# Modifying a minibinder against ATG10

The target was the ubiquitin-like-conjugating enzyme ATG10 from Opisthorchiidae.

Target sequence: MNNGRLPQSDFLKAIKAVFSHLQQRSDVYSQWSIEELANPVSVELVCRQYIPATECLSAEGNVVVEYRILYSDAYEVPLLLFRYQNADGYPLSSYPIPQLGGGDNFAITNLLAGISQIEHAHFGIPYFQFHPCKTAEMMQQAVGQMHSNSVEYAVQYFLAWLSSIGSPLGLLLPQDLATIVCVASVDAV

Starting binder sequence: SDGKVRIFYIFFMNNNPEAKREFKERYGVSSSDLDLNDEDDLQFVKDTMKEFAGEYHEEYIEVFSD

Predicted structure:
């Protein structure tokens, strides 16, 4: 039983498998990439989302949201970092997260209680994070009875995590991403 | 398989907030109240999701064909 944790090797398999589908869905408003950083080694799945001023509740005009998905060695779960900047590249100190996620008030309130700030290890730049201390408990409830030793499990874990944490924080996911579970099984993953 | 259904349900409901409201209106059960580790709740999801998710996107019908 994994107790809601995901080994780093399984995380790496999952983001690489999922990235091939996300890359095909990149467009002007949502661009996906994988970044491989050194010293220390970190493989990070990155999405940059453009929110035009006409859809933005911020008075600062167009907004760029950078979502960065990496691995937390300390908690043994995936970690979501995010930051906001305006079209001129200047960082925004805050942005009304409920306007990004669209969930009900109660779920959003609980999610916001878990937001904190950290400094990215390679860039030295502050990011918001969803703090990972409760992630294993949440994931145990979602996927705790699934087999833990397959690529299929790693992808299933990651999709459940990504939609549970990312989507309420405004991360836009292609609707057909859920079909990867079926396609991966057909491709003899 | 049960894993495929479980993950599709989680993803679909998290990624489609309007669907959560409509699911509750149609079936009288909040999606957040279902425990997918409970055999009866998982079977309920299997029985409802092909039609419900298919109304959002026809390609989702194929998820439940096997």
């Amino acid at each position: 039983m994994n107790n809601g944790r995901l080994p780093q090797s399984d995380f790496l398999k999952a983001i690489k498998a999922v990235f091939s589908h996300l890359q095909q869905r990149s467009d002007v408003y949502s661009q996906w990439s994988i970044e491989e950083l050194a010293n220390p080694v970190s493989v990070e799945l990155v999405c940059r989302q453009y929110i035009p001023a006409t859809e933005c509740l911020s008075a600062e005009g167009n907004v760029v949201v950078e979502y960065r998905i990496l691995y937390s060695d300390a908690y043994e779960v995936p970690l979501l970092l995010f930051r906001y900047q305006n079209a001129d590249g200047y960082p925004l100190s805050s942005y009304p997260i409920p306007q990004l996620g669209g969930g009900d008030n109660f779920a959003i309130t609980n999610l916001l209680a878990g937001i904190s700030q950290i400094e990215h290890a390679h860039f030295g730049i502050p990011y918001f994070q969803f703090h990972p201390c409760k992630t294993a408990e949440m994931m145990q409830q979602a996927v705790g009875q699934m087999h833990s030793n397959s690529v299929e499990y790693a992808v299933q874990y990651f999709l459940a995590w990504l939609s549970s944490i990312g989507s309420p924080l405004g991360l836009l996911l292609p609707q057909d991403l859920a079909t990867i579970v079926c396609v991966a099984s057909v491709d003899a993953v | 398989s049960d894993g495929k259904v479980r993950i599709f349900y989680i993803f679909f409901m998290n990624n489609n907030p309007e669907a959560k409201r409509e699911f509750k209106e149609r079936y009288g059960v909040s999606s957040s109240d279902l425990d997918l580790n409970d055999e009866d709740d998982l079977q309920f999801v299997k029985d409802t999701m092909k039609e419900f998710a298919g109304e959002y996107h026809e390609e989702y019908i194929e998820v439940f064909s096997d």

All structures and binding effects described here were predicted from computer models, not measured.

## 1. R6H/I10S

With R6H/I10S, the binder was expected to bind less tightly. In the first helix of the starting template, I10 had rested against target A142 and A160, while R6 had grazed target A142 and M146. The candidate could not be placed reliably and was dropped. Small, polar serine probably suited the two alanines poorly, although histidine may have contributed.

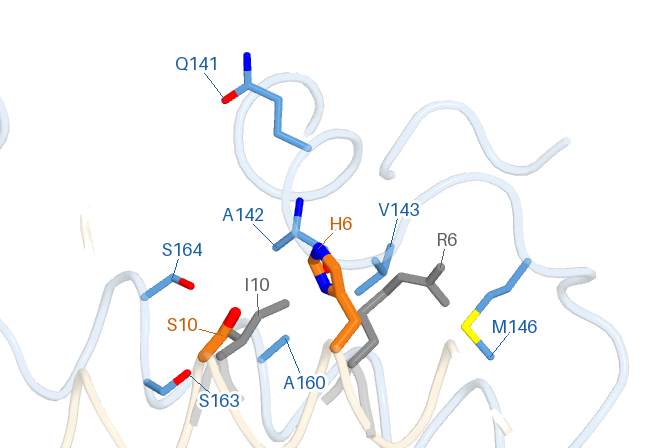
R6H/I10S near target A142, M146 and A160, with old side chains gray, new ones orange and target residues blue. Throughout, dashed lines are the polar contacts of just the one model drawn; a bond that most other predictions lack is treated as absent in the text.

## 2. S1G/Y60E

With S1G/Y60E, the modelled binder appeared to bind the target about as tightly. Binder position 1 made no lasting contact either way. Y60, in the fourth helix, had hydrogen-bonded to the backbone of target Q175, whereas glutamate only brushed target Q175 and D176. That bond therefore seemed dispensable here. The template was unchanged.

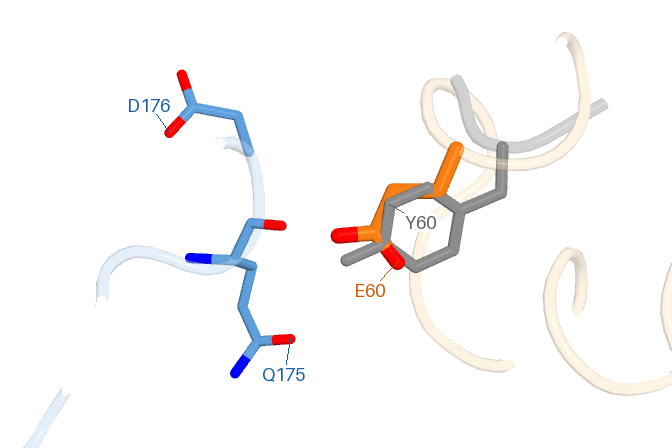
Y60E beside target Q175 and D176.

## 3. N14L/K20S

The model suggested that N14L/K20S left affinity far lower than before. N14, in the binder's first helix, had hydrogen-bonded to target S163 and S164; K20, in the second, had no regular partner. A leucine side chain cannot form such bonds, which may explain why no convincing complex emerged. Neither change was kept.

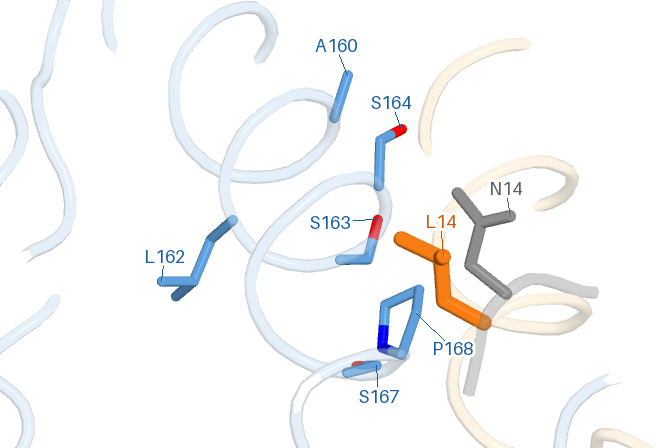
N14L overlaid on the template's pose, near target S163, S164 and S167.

## 4. G3H/I7L

Given G3H/I7L, predicted binding stayed roughly level. In the first helix, histidine reached target M146, where glycine had only skimmed Q156. Leucine kept isoleucine's contact with target Q156 and exchanged M146 for A142, V143, Y157 and A160. Elsewhere, binder N15 and H57 gained contacts, while K4 lost target V181. The broader packing brought no evident advantage, and the template stood.

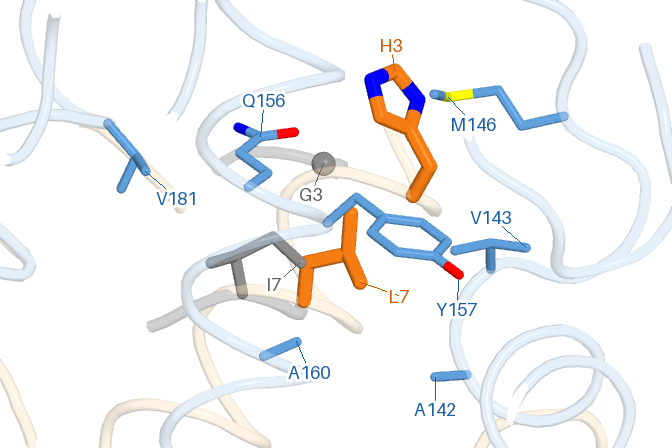
G3H/I7L among target A142, V143, M146, Q156, Y157 and A160.

## 5. F11W/Y60F

After F11W/Y60F, the binder likely bound more loosely, according to the prediction. F11, in the first helix, had nestled among target L159, S163, L173, L177 and A178. Tryptophan may have been too bulky for this mostly nonpolar site, while Y60F removed the hydroxyl available to bond with target Q175. The candidate's position was uncertain, and it was set aside.

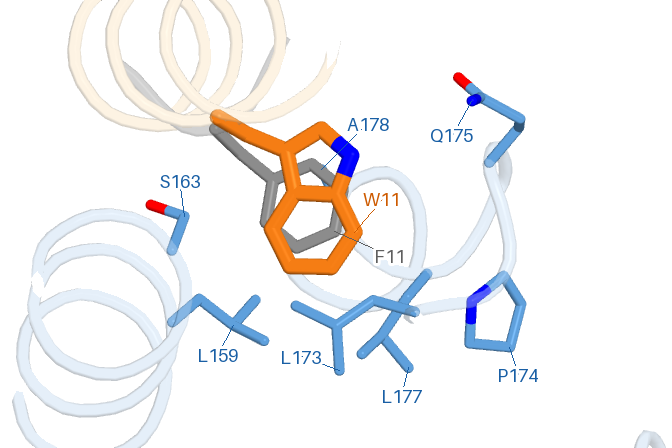
F11W among target L159, S163, L173, L177 and A178.

## 6. G3Y/K4M

With G3Y/K4M, the binder was expected to bind about as tightly. Near the start of the first helix, tyrosine lay against target Q145 and M146 and hydrogen-bonded to the Q145 backbone. Methionine touched target V181 and C182 as lysine had, suggesting that this packing needed no positive charge. The changes were not carried forward.

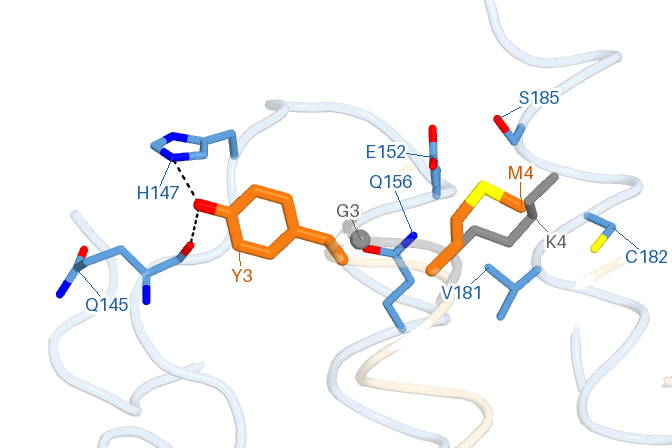
G3Y/K4M near target Q145, E152, V181 and C182.

## 7. I7H/F11W

With I7H/F11W, the modelled binder appeared to bind far less tightly. Binder I7 had leaned on target M146 and Q156, one helical turn from F11. A polar ring at position 7 may have compounded crowding by tryptophan, but there was no dependable structure to confirm this. The template was retained.

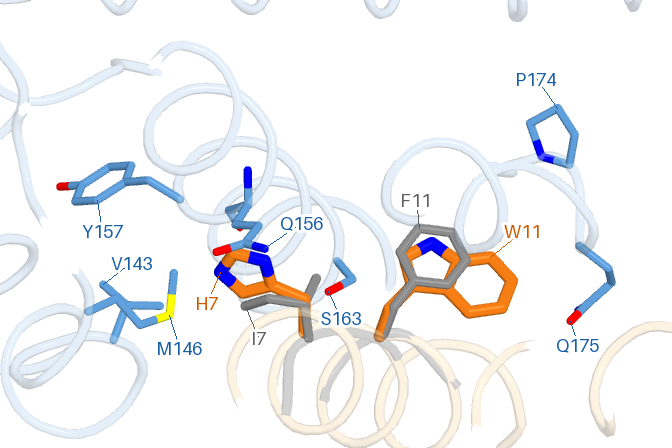
I7H/F11W overlaid on the template's pose, near target M146, Q156, S163 and Q175.

## 8. F8V/F11Q

The model suggested that F8V/F11Q left affinity much lower than before. Both aromatic rings had touched target A178, with F11 also reaching the surrounding leucines. Polar glutamine was plausibly a poor partner for those leucines, though this pair alone could not separate the two effects. The candidate found no clear binding position and was discarded.

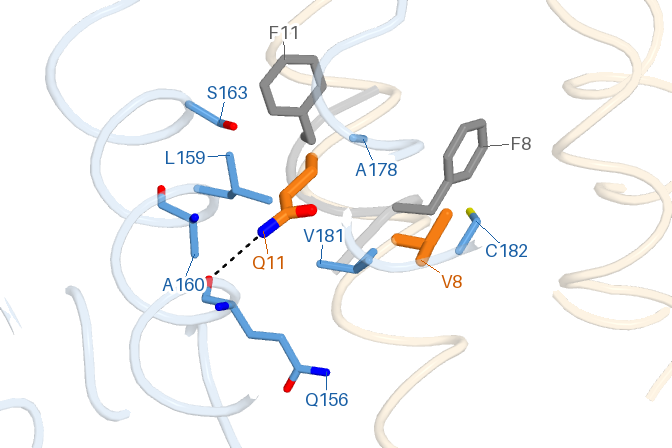
F8V/F11Q near target L159, S163, A178 and V181.

## 9. N14F/N16L

Given N14F/N16L, predicted binding dropped. Binder N14 had bonded to target S163 and S164, and N16, in the loop after the first helix, to target Q175. Neither new side chain could form those hydrogen bonds, suggesting that this region preferred polar partners. No reliable complex resulted, and the template stayed.

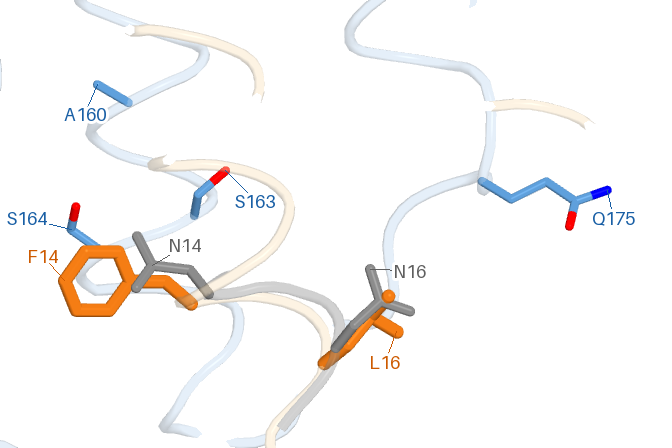
N14F/N16L beside target S163, S164 and Q175.

## 10. I7V/Y9F

After I7V/Y9F, the binder was predicted to bind tighter. Valine, branched like isoleucine but one carbon smaller, kept the contact with target Q156 and gave up M146. Binder position 9, also in the first helix, had no persistent target contact before or after. The contacts did not explain the gain. Both changes entered the template.

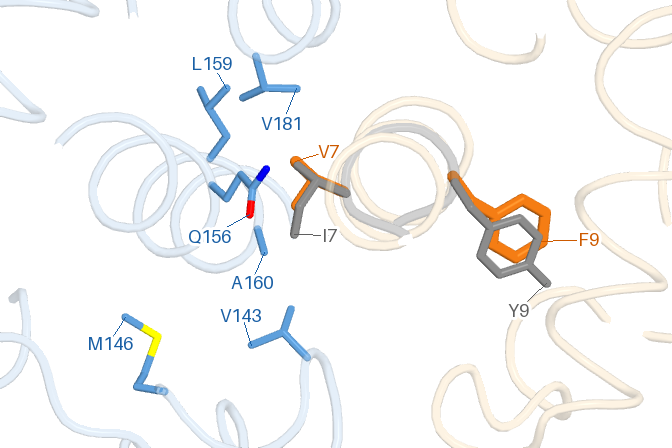
I7V/Y9F with target M146, Q156, L159 and A160.

## 11. V7N/N37V

With V7N/N37V, the binder was expected to bind far less tightly. V7 had sat against target Q156, while the binder's loop residue N37 only grazed target Q140, Q141 and G144. The candidate could not be positioned with confidence and was rejected. Together with I7H, this hinted that position 7 favored nonpolar side chains, although neither change was tested alone.

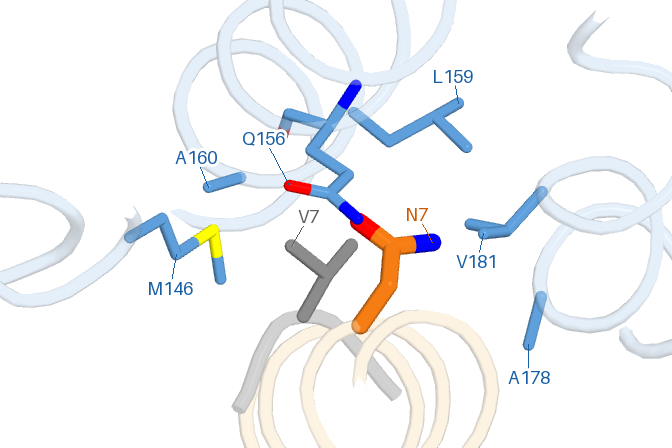
V7N near target M146, Q156, L159 and A160.

## 12. N37Q/H57N

With N37Q/H57N, the modelled binder appeared to bind the target more tightly. Glutamine, one methylene longer than asparagine, turned a glancing contact with target G144 into packing. Binder loop position 57 had no stable partner in either template or candidate. The extra reach may have helped, but its effect was not isolated. Both changes were kept.

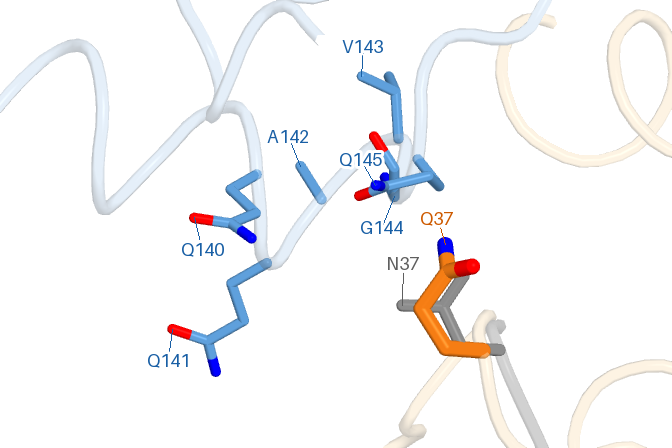
N37Q beside target Q140, Q141, G144 and Q145.

## 13. I10V/L36M

The model suggested that I10V/L36M left affinity lower than before. Valine retained target A160 but lost A142, and the loop methionine merely brushed target Q141 and A142. Binder N15 also lost its hydrogen bond to target S167, although the N14 backbone gained one, and binder R6 and V7 met target V143. As with I10S, shortening position 10 seemed unfavorable. The template was unchanged.

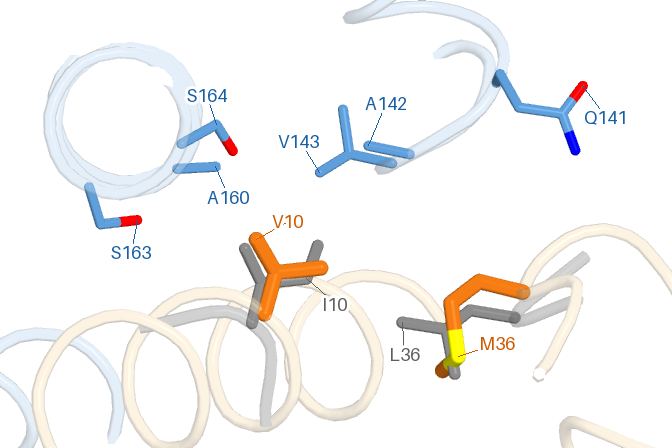
I10V/L36M near target Q141, A142 and A160.

## 14. R6L/F11A

Given R6L/F11A, predicted binding dropped sharply. Binder position 6 remained at the fringe of the interface. Alanine at position 11 touched only target A178, abandoning L159, S163, L173 and L177. Emptying this hydrophobic site was the likelier cause, and the candidate was not adopted.

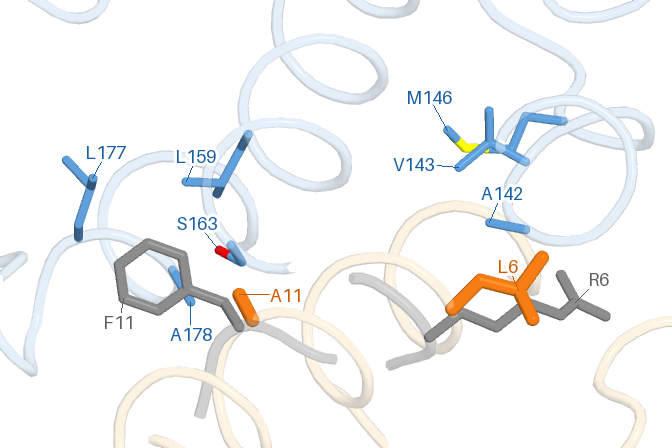
R6L/F11A with target A142, M146, L159, L177 and A178.

## 15. F8V/N16D

After F8V/N16D, the binder likely bound tighter, according to the model. Valine only skimmed target A178 and V181, while aspartate preserved the hydrogen bond to target Q175. Binder K4 gained a bond to the target V181 backbone, R6 met target V143, and F11 traded target L159 for Q175. A smaller residue 8 may have let the helix settle differently, although aspartate could also have contributed. The result pointed to F11Q as the main liability in candidate 8. Both changes were kept.

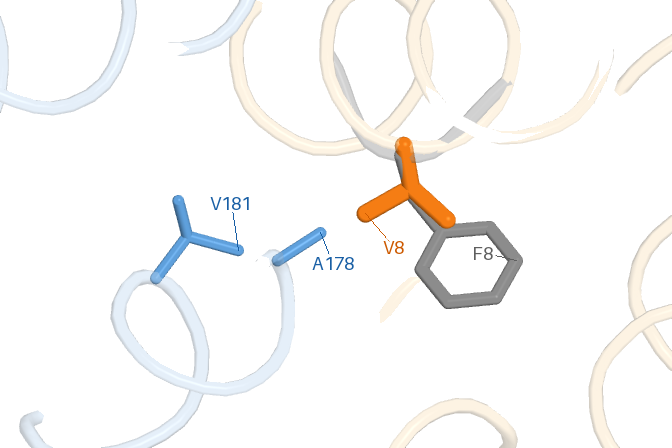
F8V beside target A178 and V181.

## The final design and the target's preferences

Candidate 15 was the best overall. It carried I7V/F8V/Y9F/N16D/N37Q/H57N and was predicted to bind far more tightly than the starting binder, through a confidently modelled interface.

Final sequence: SDGKVRVVFIFFMNNDPEAKREFKERYGVSSSDLDLQDEDDLQFVKDTMKEFAGEYNEEYIEVFSD

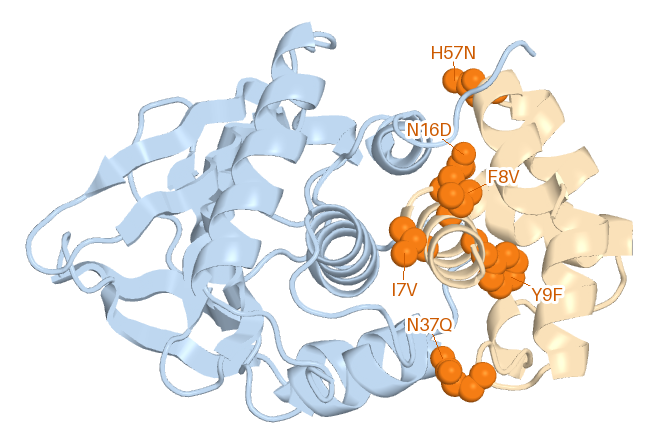
The final complex, with the target pale blue, the binder pale orange and side chains that differ from the start as orange spheres.

The predictions favored a binder whose first helix carried most of the interface. Its nonpolar face called for phenylalanine at position 11 against target L173, L177 and A178, isoleucine at 10 across target A142 and A160, and an aliphatic residue such as valine at 7 beside target Q156 and L159. Position 8 needed no aromatic ring.

Around this core, the predictions favored polar side chains: N14 against target S163 and S164, and a hydrogen-bonding residue at 16 for target Q175. In the final model, binder N15, never varied, bonded to target S167 and the L173 backbone, Q37 bonded to the target Q141 backbone, and K4 formed a salt bridge with target E152.

As far as paired changes could show, the predictions argued against replacing F11 with larger, smaller or polar residues, shortening I10, making position 7 polar, or making position 14 hydrophobic.